Interface edits in a minibinder against glycine cleavage system H protein

The starting design was a helical minibinder of 76 residues, modelled with its first and third helices lying against a bacterial glycine cleavage system H protein. All structures and binding outcomes here were predicted, not measured.

Target: MAEVRDGLRYTRTHEWVRIEGDVAVVGVTDFAQSELGDITYLELPEPGTTVKQGDSMGVIESVKAASDIYAPVSGEVIEANTAVVDSPEVVNKSPYDDAWLVKIKLSAPEEVDRLMDAEAYRKFLAETAAMA

Starting binder: MKSYEYYKREFRAIRMLLRRLLREKTKEALKILKKYHKKAYKLYRKAVKDHPKKKRIFERQVKTADKLYEKMLKQQ

This is the structural model for those sequences.
Amino acid sequence: MAEVRDGLRYTRTHEWVRIEGDVAVVGVTDFAQSELGDITYLELPEPGTTVKQGDSMGVIESVKAASDIYAPVSGEVIEANTAVVDSPEVVNKSPYDDAWLVKIKLSAPEEVDRLMDAEAYRKFLAETAAMA
Amino acid sequence: MKSYEYYKREFRAIRMLLRRLLREKTKEALKILKKYHKKAYKLYRKAVKDHPKKKRIFERQVKTADKLYEKMLKQQ
Repeated sequence: MAEVRDGLRYTRTHEWVRIEGDVAVVGVTDFAQSELGDITYLELPEPGTTVKQGDSMGVIESVKAASDIYAPVSGEVIEANTAVVDSPEVVNKSPYDDAWLVKIKLSAPEEVDRLMDAEAYRKFLAETAAMA
Repeated sequence: MKSYEYYKREFRAIRMLLRRLLREKTKEALKILKKYHKKAYKLYRKAVKDHPKKKRIFERQVKTADKLYEKMLKQQ
């Protein structure tokens, strides 16, 4: 079963967000990495990039699939995790801890309130699996 | 001299092809995958020559090709 961690916010495209003051730390969920399989390639935005909520801001590729990484919130990318880009398999091993992807300085903090909490995301996963 | 965007596009095409070949799992796919793995290294050398400040980015591309090739060999 895919882990869903309490205290995070989630998107319908399977990004997680941890809020640290005015900064959003972003990664992909345990569900996302399990569905993709062995992660082989990451492409992340450079620091200084401006993103809007819902924009494609990067690419995550596995042996079997490629997907966009979508910005969960609007703001400026202030850090990208180059260690994970260099060793993408860390996403499979530690999606919530070591494999954070970017940090975004929030430009629209109210957007966080529209994201799912852990309970809503668990329900979303269950409903999506039933409809599949 | 080719642009950075040219090389980025060419590496993406190689990654997409290698992933498809890996899923096919045939001897024919292995032969083609070996060819394009070699092409990734040739492309890497040209890309670094044209854009030496981007060497690390291109290294990631060829290392991805290495991982896909190794996975194909393990399937045999």

On binder helix 1, K8 formed a salt bridge with target E43, while R15 and R19 both paired with target E61. R15 also rested on target Y41, and R19 and L22 on target V63. On helix 3, R56 and R60 paired with target D86, K67 with target E89, and K71 with target D38, while Q61 and T64 hydrogen bonded to target Y41 and T40 respectively. Each step was made on the incumbent, meaning the best design so far, and compared with it.

The first step was T64L on helix 3, and predicted binding diminished. Threonine had sat against target T40 and hydrogen bonded to its backbone. Leucine is bulkier and has no hydroxyl, either of which could explain why the variant could not be placed reliably. T64 stayed.

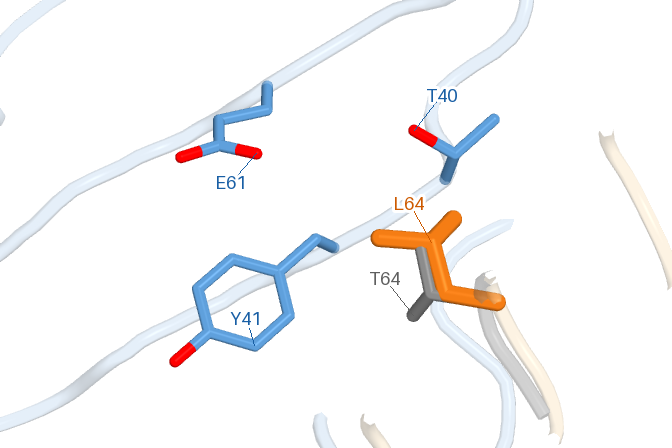
T64L laid onto the earlier pose, with the old side chain gray, the new one orange, and target T40, Y41 and E61 blue. Each close-up shows one of several predicted models, with close polar atoms joined by dashes; only those that persist from model to model count as bonds in the text.

Swapping in L22F on helix 1 left predicted binding about level with the incumbent. Both side chains leaned on target V63, so the larger ring apparently added little against that small hydrophobic partner. The edit was not kept.

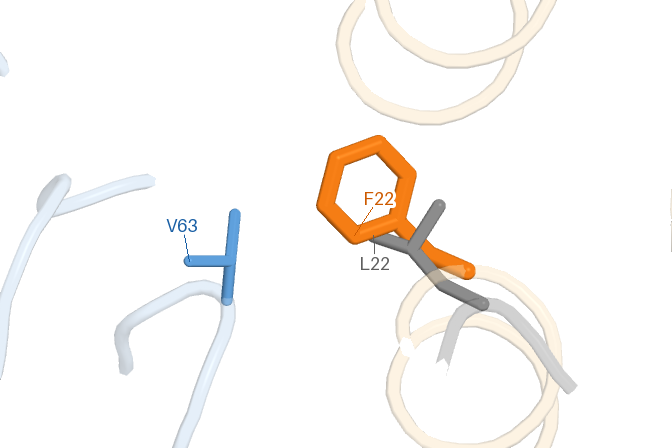
L22F beside target V63.

Given K8Y and R15M together on helix 1, the binder was expected to bind worse. The pair removed the charges that had engaged target E43 and E61, and no convincing pose emerged. Losing those salt bridges was a plausible cause, but the step could not separate the edits. Both were dropped.

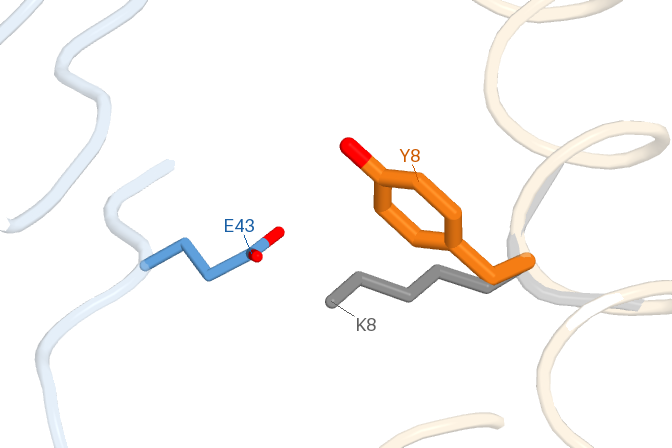
K8Y laid onto the earlier pose near target E43.

With R19L on helix 1, modelled binding fell. Arginine had lain along target E61 and V63 while pairing with the acid. Leucine offers a carboxylate no polar partner, which may be why the binder's placement became uncertain. The start remained the incumbent.

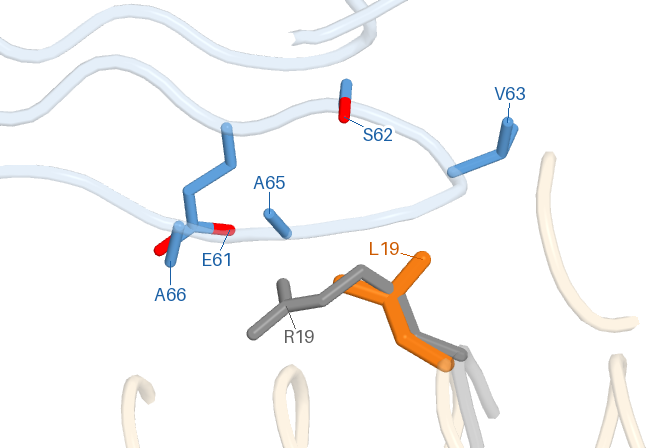
R19L near target E61, S62 and V63.

Putting in T64I gave a weaker predicted binder, with no dependable pose, and it was set aside. Isoleucine keeps threonine's beta branching, so that shape alone seemed insufficient beside target T40. As with leucine, the missing hydroxyl or the extra bulk could have been responsible.

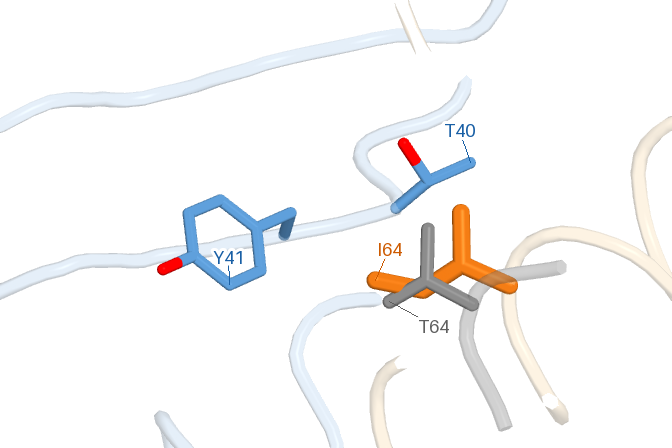
T64I beside target T40 and Y41.

Given R15V, the binder was predicted to bind worse, and its position on the target was unresolved. Valine was probably too short to cover target Y41 as arginine had, and it could not form the salt bridge to target E61. R15 stayed.

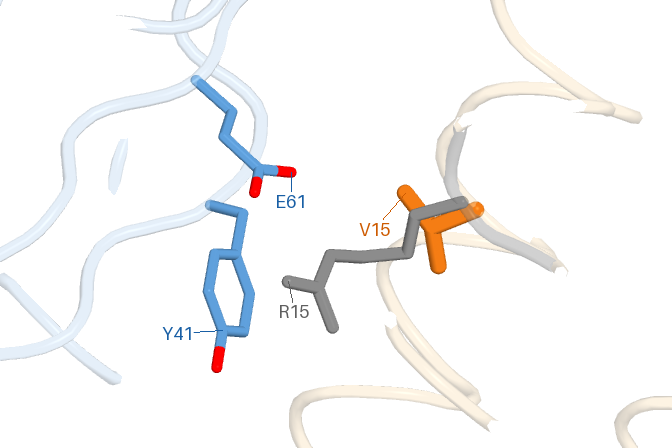
R15V laid onto the earlier pose near target Y41 and E61.

The next edit was R19Y, and predicted binding was greatly enhanced. Tyrosine gave up the salt bridge but hydrogen bonded to target T40 and E61, and it packed against both as well as target S62 and V63. Set beside the leucine result, this suggested that the site suited a broad ring with a polar tip and did not require a charge. This variant became the incumbent.

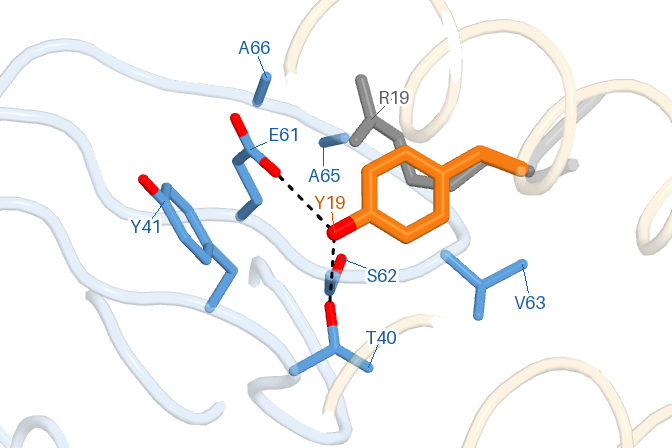
R19Y among target T40, E61, S62 and V63.

Swapping R15V into this new background produced a far weaker predicted binder that could not be placed with confidence. Y19 apparently could not cover for the arginine's contacts with target Y41 and E61, even though it reached the same glutamate. The edit was discarded.

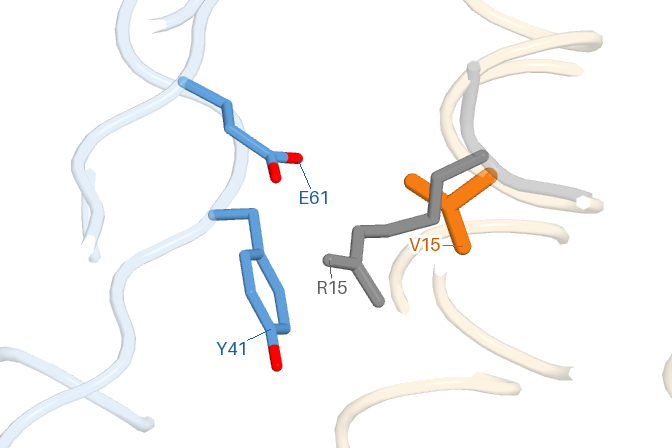
R15V superimposed on the earlier pose, with target Y41 and E61.

With R60I on helix 3, the binder was expected to bind about as before. Arginine had touched target V85 and paired with target D86, and isoleucine packed against both. The salt bridge seemed dispensable, perhaps because binder R56 could serve the same aspartate. The incumbent kept R60.

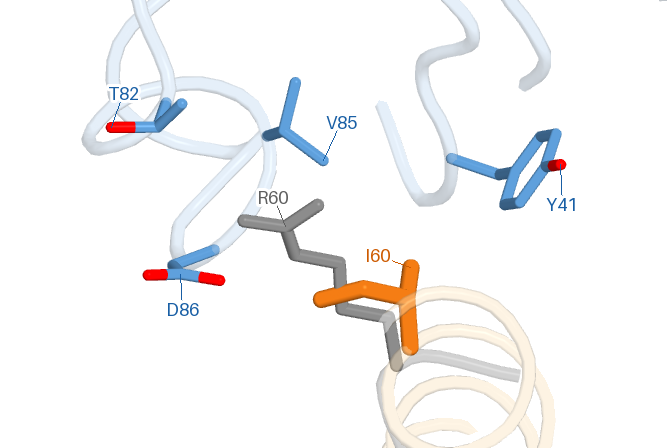
R60I near target Y41, T82, V85 and D86.

The R15A mutant showed sharply diminished binding in the prediction, with no trustworthy pose, and was dropped. Alanine is small and favors helices, so valine's awkward branching was unlikely to be the whole story. The shared loss was arginine's reach to target Y41 and E61.

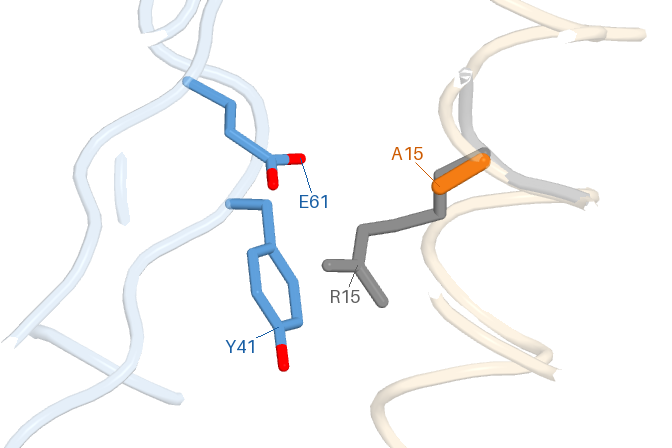
R15A laid onto the earlier pose near target Y41 and E61.

Swapping in Y19A and K71M together left a weaker predicted binder. A19 retained only the contact with target V63, losing tyrosine's hydrogen bonds and wider packing. On helix 3, M71 traded a salt bridge to target D38 for simple packing and still touched target V63. The missing tyrosine looked the likelier cause, though neither edit was tested alone. Neither was kept.

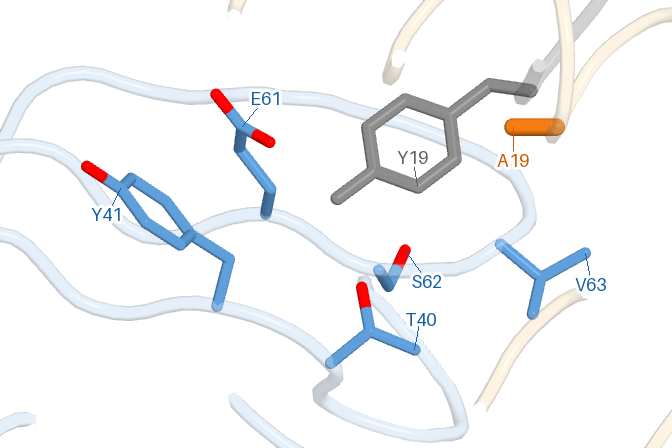
Y19A near target T40, E61, S62 and V63.

Given I57F on helix 3, the binder was predicted to bind better. Isoleucine had made no consistent contact, whereas phenylalanine just grazed target Y41 and E43. The ring may have filled some spare room, but such light contact did not fully explain the gain. F57 was carried forward.

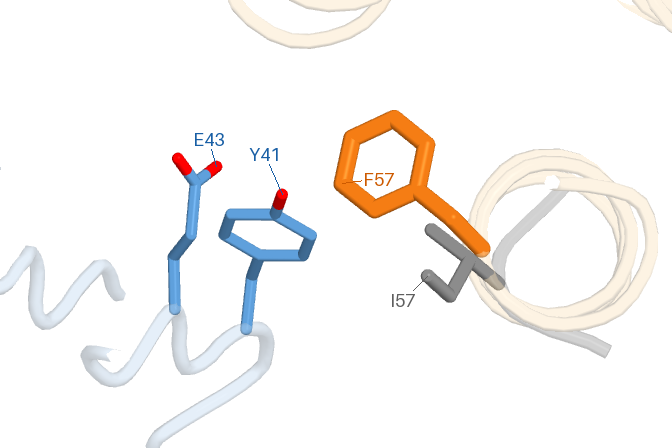
I57F beside target Y41 and E43.

With K71I, computed binding improved, and the edit joined the incumbent. Lysine had paired with target D38 and rested on target V63, while isoleucine only brushed target T40. Sparing a charged group the cost of partial burial might have helped, but the contacts alone gave no clear reason.

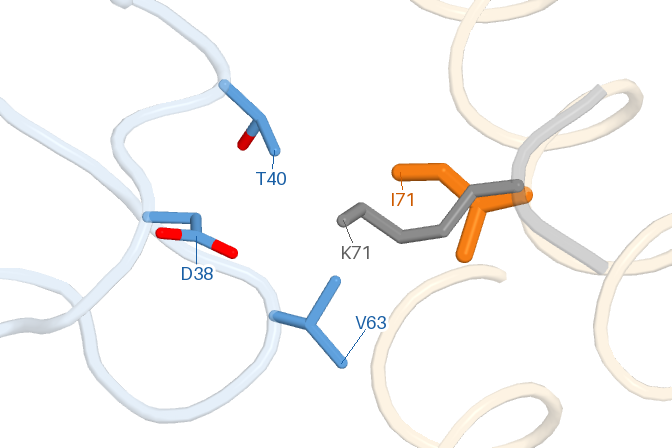
K71I near target D38, T40 and V63.

Putting in R15Q made a far weaker predicted binder, again without a credible pose. Glutamine can hydrogen bond, but it is neutral and shorter than arginine. Polarity alone therefore seemed unable to replace packing on target Y41 combined with a salt bridge to target E61. R15 was retained.

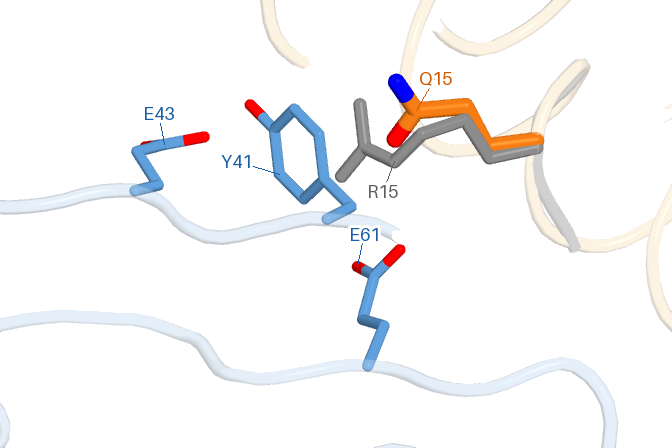
R15Q laid onto the earlier pose near target Y41, E43 and E61.

Given L68A on helix 3, the binder was expected to bind far worse. In the incumbent, leucine had rested against target T40, and alanine made no lasting contact. Binder Y19 picked up packing on that threonine, and binder K63 gained a hydrogen bond to the backbone of target D86, but these apparently could not replace leucine's nonpolar bulk. L68 stayed.

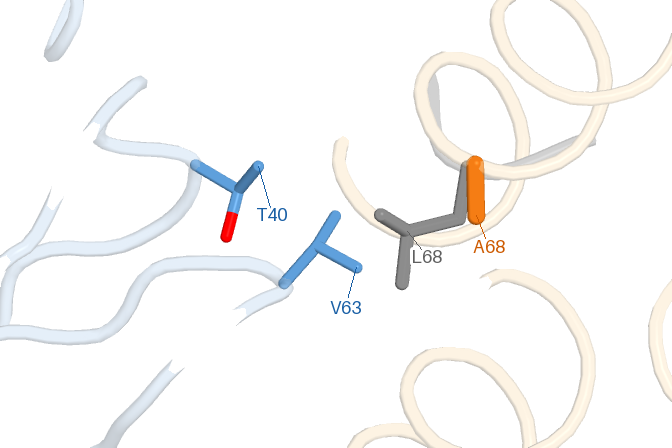
L68A near target T40 and V63.

The Q61L edit on helix 3 greatly diminished predicted binding and was rejected. Glutamine had both packed against target Y41 and hydrogen bonded to it. Leucine preserved only the packing, which pointed to the hydrogen bond as the important part.

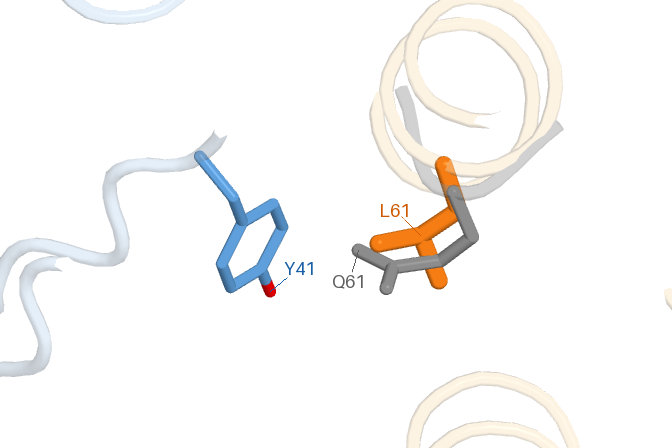
Q61L beside target Y41.

Swapping in L22I on helix 1 and Y69L on helix 3 gave a stronger predicted binder, and both were kept. I22 sat on target V63 as leucine had, and binder position 69 made no persistent target contact before or after. The contacts left the gain unexplained, and neither edit could be credited alone.

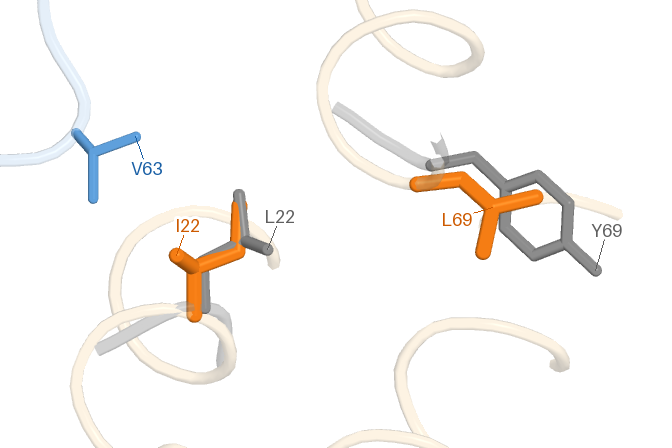
The L22I and Y69L variant, with target V63.

The best design overall carried R19Y, L22I, I57F, Y69L and K71I. It had a confidently modelled interface and was predicted to bind far better than the start.

Final binder: MKSYEYYKREFRAIRMLLYRLIREKTKEALKILKKYHKKAYKLYRKAVKDHPKKKRFFERQVKTADKLLEIMLKQQ

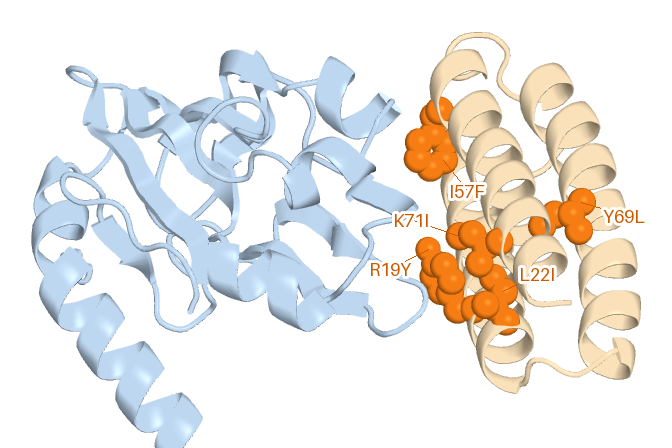
The whole final complex, with the target pale blue, the binder pale orange, and side chains that differ from the start as orange spheres.

For this target, the predictions favored side chains that combined packing with a polar bond around target T40, Y41 and E61. On the binder, that meant arginine at 15, tyrosine at 19 and glutamine at 61. Threonine was preferred at 64, although in the final model it packed on target Y41 without its original hydrogen bond. Hydrophobic support came from L68 against target T40 and from position 22 against target V63, with phenylalanine at 57 and isoleucine at 71 favored despite their light contacts.

Around that center, binder K8 and K54 paired with target E43 and E46 respectively, and binder R56 and R60 with target D86. Salt bridges were not equally valuable, since those at binder positions 19, 60 and 71 could be given up for a suitable side chain. What the predictions argued against was replacing R15 with shorter neutral residues, trimming L68 to alanine, or putting purely aliphatic side chains at binder positions 19, 61 and 64.